Side-chain edits in a minibinder against a Mycobacteroides abscessus oxidoreductase

The target is an SDR family NAD(P)-dependent oxidoreductase from Mycobacteroides abscessus.

Target sequence: MRVNPSEPRLVVVTGAGSGIGRATAMRFAKRGAHVVVTDLDLDTAIETVDLILAMGRNASAVQLDVTDPAHWADVARYVSIEYGVPDVLVNNAGIALGGPFLKLTPADWDRLL

Starting binder sequence: MMIIFDTTSLSSRSAHELARELFEEVRKIMGIGDFQVVYEPGKVIVNIPDRKITEEKKEKVRKVAEMLKEKFGVSYVEEPAID

In silico complex, binder last:
């Protein structure tokens, strides 16, 4: 029995409650990944999860404010403990990073380790 | 503290409503960035890092959990927070 090692197992998508983020989450789910759908709006994140579940795939929703570094860190820790280290992080929230948020954030650097 | 509702007996619509109400009630007690509501198949979860909640607020969250248990006809367990 062949295992397909190139298929991601755990994917986190930010801004995944609608639009491009939702489409991205659904694409990864179709490939067999467990997708953690995050959005500032819990209701829309849940809608994306329900669409994925209707396809017979796996997902969970977590409310996340990507502009709040402490909240981001808490969610990342929750995901790491409950699901594991994501194979892929798609930061699709579309926030404009200015001033202290411009360029790589501390969270982006933490993702490398 | 972490509260885990077993929603395997609920429709997806009812589980969504439980998650929405849990979020809305807990945000009345906590700051919106101080907790996580998680929705997954068969479970609705709220996790509040222990460093962010007092014992007094834990009792308020437990009252929310009891109200939702009764309203939706589900069971829940309380576990230590994921900090």
């Amino acid at each position: 029995m062949r295992v397909n090692p190139s298929e991601p197992r755990l994917v986190v998508v930010t801004g995944a409650g609608s639009g491009i983020g939702r489409a991205t989450a659904m694409r990864f789910a179709k490939r067999g990944a467990h997708v953690v759908v995050t959005d500032l709006d819990l209701d829309t994140a849940i809608e994306t999860v329900d669409l994925i579940l209707a396809m017979g795939r796996n997902a969970s929703a977590v409310q996340l404010d990507v502009t709040d570094p402490a909240h981001w860190a808490d969610v990342a820790r929750y995901v790491s403990i409950e699901y594991g280290v994501p194979d892929v992080l798609v930061n699709n929230a579309g926030i404009a990073l200015g001033g202290p948020f411009l360029k790589l954030t501390p969270a982006d650097w933490d993702r490398l380790l | 503290m972490m509260i885990i509702f077993d929603t395997t007996s609920l429709s997806s619509r009812s589980a969504h409503e439980l998650a929405r109400e849990l979020f809305e009630e807990v945000r009345k007690i906590m700051g919106i960035g101080d907790f996580q509501v998680v929705y997954e198949p068969g479970k609705v979860i709220v996790n509040i890092p222990d460093r962010k909640i007092t014992e007094e607020k834990k009792e308020k969250v437990r009252k929310v959990a009891e109200m939702l248990k009764e309203k939706f006809g589900v069971s829940y367990v309380e576990e230590p927070a994921i900090d």

All structures and changes in binding described here come from computation rather than measurement.

1. Predicted binding affinity following M2R turns out higher. The methionine, in the binder's first strand, only grazes target Y78, whereas the arginine forms a salt bridge with target E82. The gain probably comes from exchanging a marginal nonpolar contact for a pairing of opposite charges. This design becomes the incumbent, the best so far and the basis for the next edit.

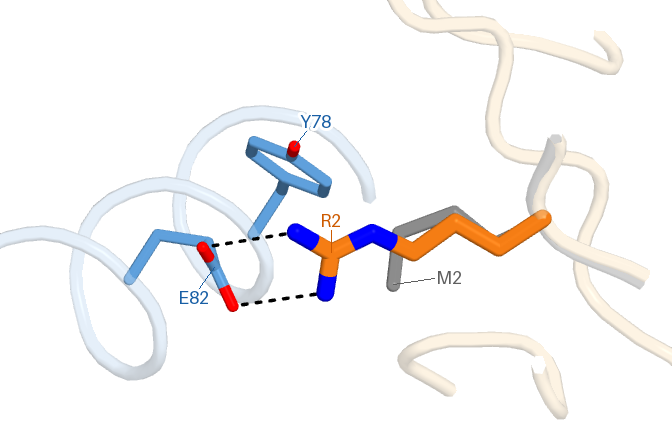
M2R beside target Y78 and E82, with the old side chain in gray, the new one in orange and target residues in blue. These views use one predicted model apiece and draw its polar contacts as dashes; the text goes by what most predictions agree on, which may be fewer bonds.

2. What Q36F does to modelled binding is strengthen it. In the binder's second strand, glutamine makes only glancing contact with target D74, V75 and Y78. Phenylalanine settles against these residues and also reaches target V62. Nearby, the backbone of binder F35 gains a hydrogen bond to target H71, and binder V37 gains a backbone-to-backbone hydrogen bond with target Q63. The ring appears to fill a largely nonpolar patch and help seat the strand against the target. Q36F is carried forward.

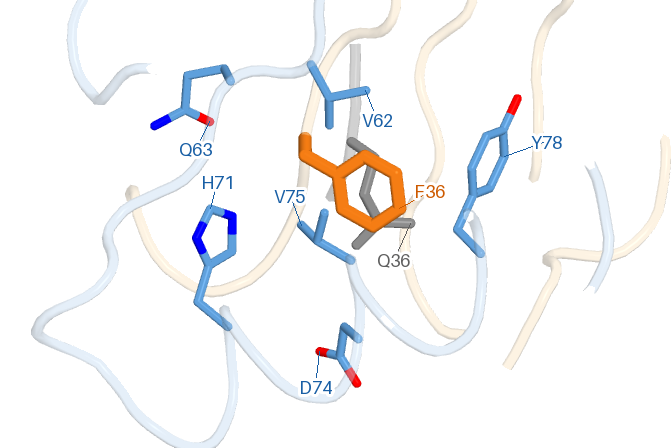
Q36F with target V62, Q63, H71, D74, V75 and Y78.

3. With R51I, the binder is expected to bind about as tightly as the incumbent. The arginine, in a binder loop, forms a salt bridge with target D74, while isoleucine makes no lasting contact with the target. That bridge seems dispensable, perhaps because binder K52 pairs with the same aspartate. The incumbent stands.

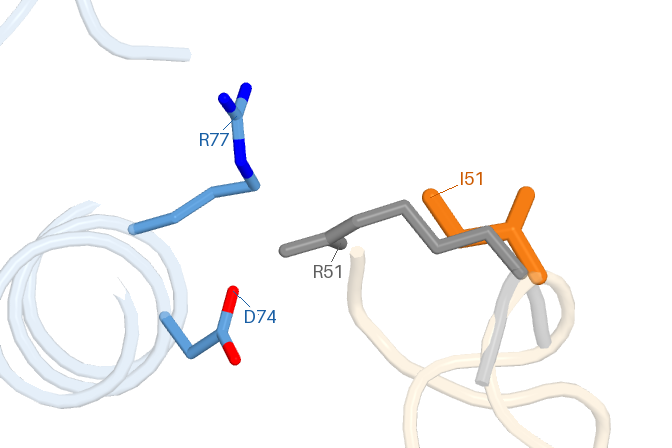
R51I with target D74 and R77.

4. Within the binder, the D83M change does not appreciably alter predicted affinity for the target. The C-terminal aspartate hydrogen-bonds through its backbone to target R77; methionine instead rests against that arginine. The salt bridge from binder K52 to target D74 also disappears. Either these changes offset one another or each matters little, and the edit is not retained.

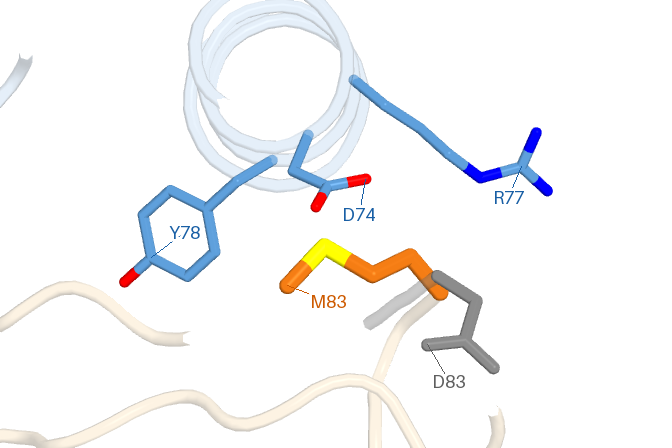
D83M with target D74, R77 and Y78.

5. Assuming the binder acquires V37F, the modelled complex will be far less stable. Like valine, phenylalanine at this second-strand position touches target L42 and keeps the backbone bond with target Q63. The losses lie elsewhere: binder F36 leaves target V62, binder N47 leaves target Y78, and binder K52 no longer pairs with target D74. A plausible reading is that the ring is too bulky for the valine's space and shifts the binder on the target. V37 stays.

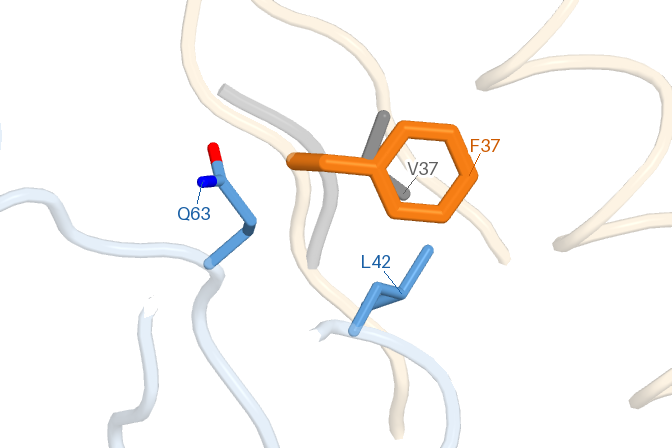
V37F with target L42 and Q63.

6. Computed affinity following F36P turns out much lower. Proline still lies against target D74, V75 and Y78 but does not reach V62. Binder F35 loses its backbone bond to target H71, and binder V37 loses contact with target L42. New contacts from binder D34, Y39 and E40 to target H71, A61 and S60, respectively, do not compensate. Proline restricts the backbone and lacks an amide hydrogen, so it probably distorts the strand in addition to removing the aromatic ring. The incumbent keeps F36.

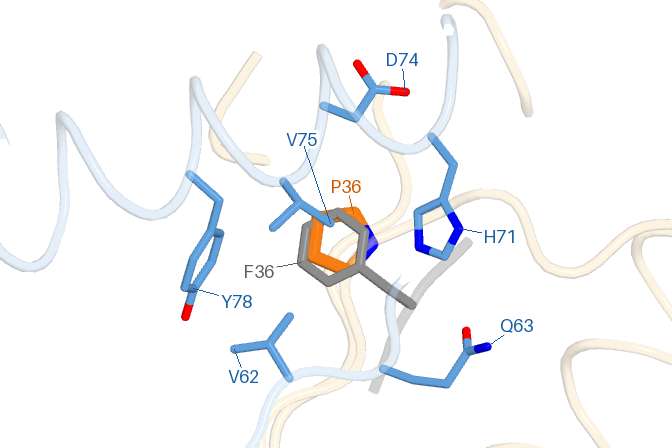
F36P with target V62, Q63, H71, D74, V75 and Y78.

7. What E40Q does to predicted binding is leave it essentially as is. Glutamate and glutamine, at the end of the binder's second strand, both touch target S60 and hydrogen-bond to target Y83. Binder Y39 also picks up a contact with target A61. Since the neutral amide does the same work as the carboxylate, the negative charge appears unnecessary. The edit is not adopted.

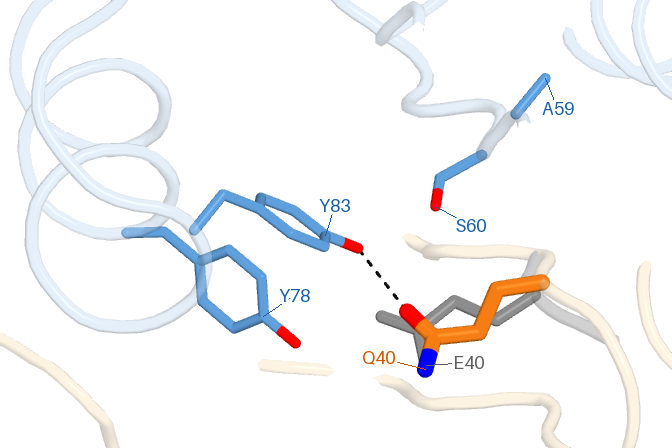
E40Q with target A59, S60, Y78 and Y83.

8. With N47D, the binder is expected to bind roughly as tightly as before. Asparagine, in the binder's third strand, lies against target Y78, which aspartate only brushes. Meanwhile binder R2 comes into contact with that tyrosine, and binder Y39 with target A61. The asparagine's contact may be minor, or the new ones may make up for it. The incumbent is unchanged.

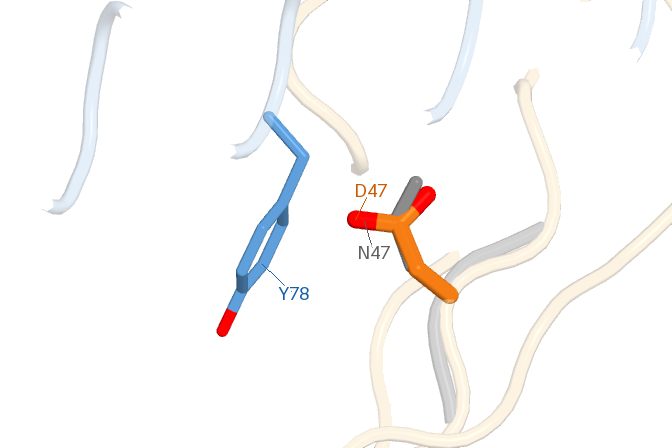
N47D with target Y78.

9. Within the binder, the Y39V change decreases modelled affinity for the target. This second-strand tyrosine spreads across I46, V49 and D50 on a target helix and hydrogen-bonds to D50. Valine preserves the backbone bond with target A61 but reaches only I46 on that helix. Binder H16 abandons target D43 to hydrogen-bond with D50, and binder F36 loses target V62. The site seems to need tyrosine's reach and hydroxyl, neither of which valine supplies. Y39 is kept.

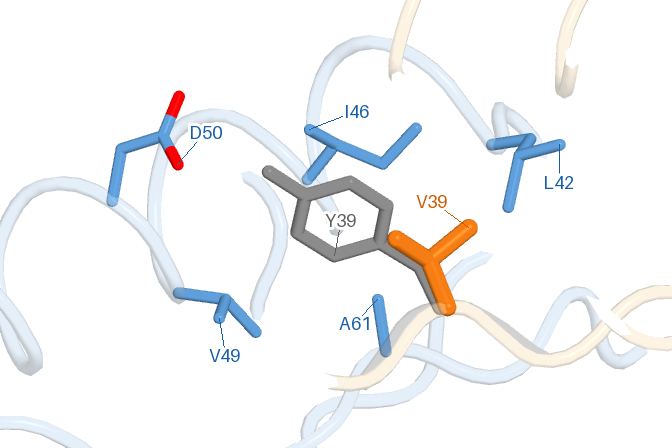
Y39V with target L42, I46, V49, D50 and A61.

10. Assuming the binder acquires F36H, the predicted complex will be about as stable as before. Histidine retains the contacts with target V62, V75 and Y78, giving up only D74. Set beside the results for glutamine and proline, this suggests that the position favors a flat aromatic ring that reaches V62, and that the ring can be somewhat polar. With no clear gain, F36 remains.

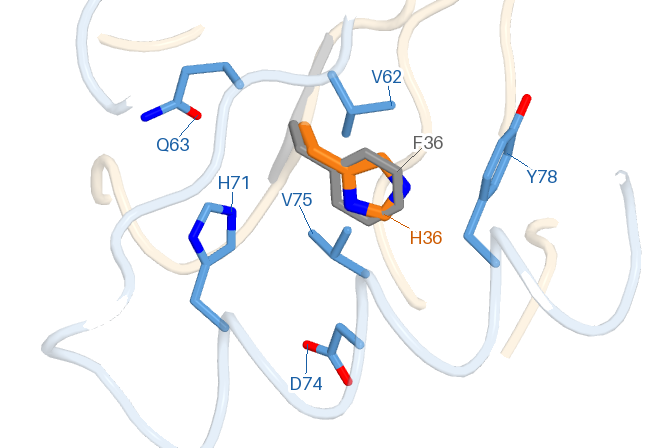
F36H with target V62, Q63, H71, D74, V75 and Y78.

11. Predicted affinity following R20Y+F23I turns out lower. Both positions lie in the binder's first helix. R20 rests against target D43 and forms a salt bridge with it, whereas tyrosine scarcely meets that residue. Isoleucine at position 23 keeps phenylalanine's contacts with target L42 and Q63, and binder Y39 gains one with target A61. The lost charge pair is a likely cause, but a poorer fit of isoleucine cannot be excluded because neither edit is tested alone. Both are discarded.

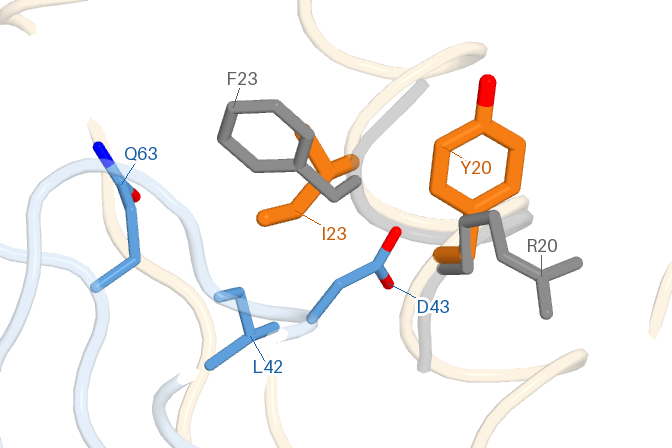
R20Y+F23I with target L42, D43 and Q63.

12. What A19V does to computed binding is weaken it. Alanine, also in the binder's first helix, is only just in contact with target L42 and I46; valine presses against both. Binder Y39 adds a contact with target A61, but binder H16 loses its hold on target D43 and hydrogen-bonds to D50 instead. The extra bulk may displace the helix, costing more than the added nonpolar contact returns. The incumbent keeps A19.

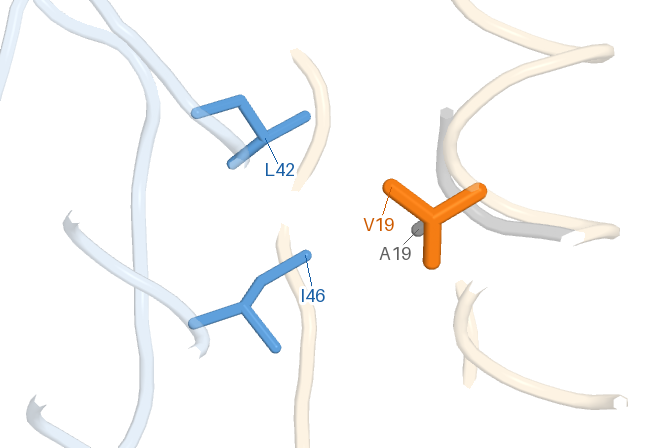
A19V with target L42 and I46.

13. With G33N+D34N, the binder is expected to bind more tightly. In the loop before the binder's second strand, G33 only skims target D68 and H71. N33 hydrogen-bonds to target D65 and D68 and nestles against them and H71, its amide being a suitable donor for carboxylates. Position 34 has no persistent target contact as either residue. The visible gain is at position 33, but removing a negative charge near this acidic loop could also help, and the trial cannot separate these effects. Both edits enter the incumbent.

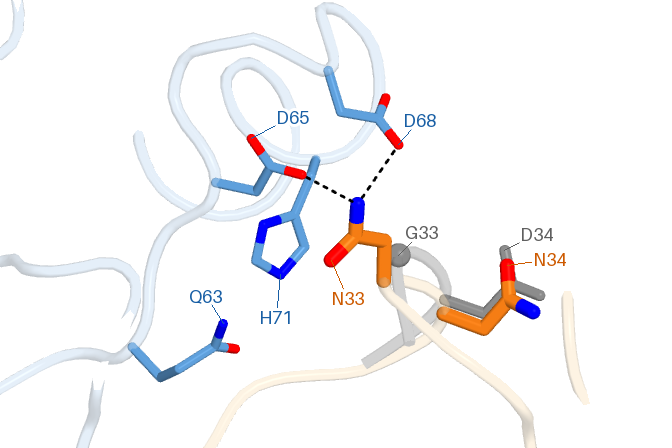
G33N+D34N with target Q63, D65, D68 and H71.

14. Within the binder, the R2M+Y39M change decreases predicted affinity for the target. Restoring methionine at position 2 trades the salt bridge with target E82 for a faint touch on target Y78. M39 keeps target I46 and the backbone bond with A61 but, like valine earlier, loses V49 and D50. The salt bridge from binder R20 to target D43 and the contact of binder F36 with target V62 also vanish. Trials 1 and 9 suggest that both edits could contribute, although their shares are unknown. Neither is retained.

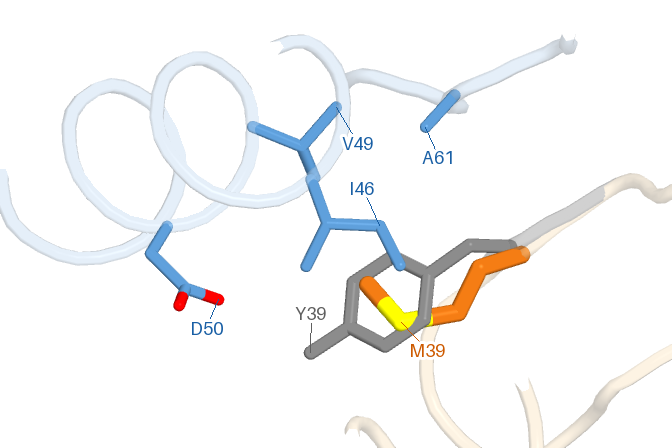
Y39M with target I46, V49, D50 and A61.

15. Assuming the binder acquires A19M, the modelled complex will be less stable. Methionine makes fuller contact with target L42 and I46 than alanine does, yet binder H16 again moves from target D43 to D50, and binder Y39 no longer lies against D50. Because branched valine and flexible methionine fare similarly, size rather than shape is the probable obstacle. A19 stays.

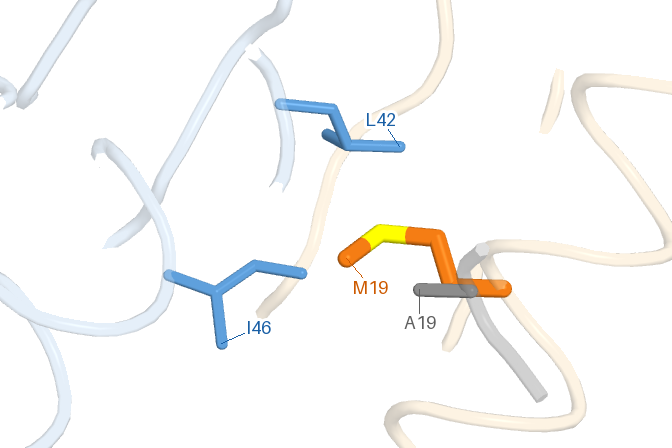
A19M with target L42 and I46.

16. Computed affinity following I82V turns out essentially unchanged. Near the binder's C-terminus, both side chains sit against target Y78, I81 and E82. Isoleucine's extra carbon apparently adds little, and the incumbent stands.

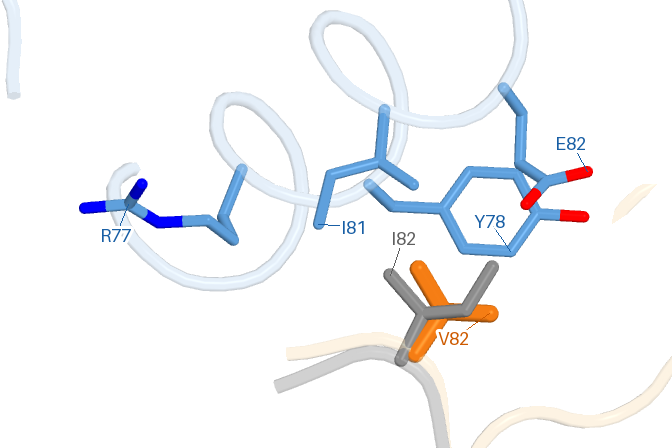
I82V with target R77, Y78, I81 and E82.

The best design overall is the incumbent established in trial 13, carrying M2R+Q36F+G33N+D34N. It is predicted to bind far better than the starting design, and its interface is modelled with confidence.

Final binder sequence: MRIIFDTTSLSSRSAHELARELFEEVRKIMGINNFFVVYEPGKVIVNIPDRKITEEKKEKVRKVAEMLKEKFGVSYVEEPAID

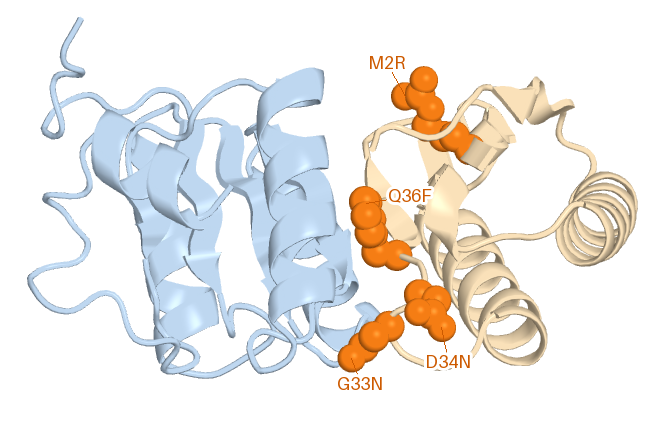
The final complex, with the target in pale blue, the binder in pale orange and side chains that differ from the start as orange spheres.

For this target, the predictions favor a binder strand that pairs through its backbone with target A61 and Q63. Along that strand they favor an aromatic ring at position 36 against target V62, V75 and Y78, a compact valine at 37 beside target L42, and tyrosine at 39 spanning target I46, V49 and D50. Around it, they favor partners for the target's acidic residues: arginine at binder position 2 for E82, the asparagine pair at 33 and 34 with N33 bonding to D65 and D68, and probably H16 and R20 for D43. Binder positions 40, 47, 51, 82 and 83 tolerate the substitutions tried, without benefit. The predictions disfavor proline at 36, a bulky ring at 37, loss of the tyrosine at 39, and enlargement of the alanine at 19, where closer contact with the target comes at the expense of neighboring interactions.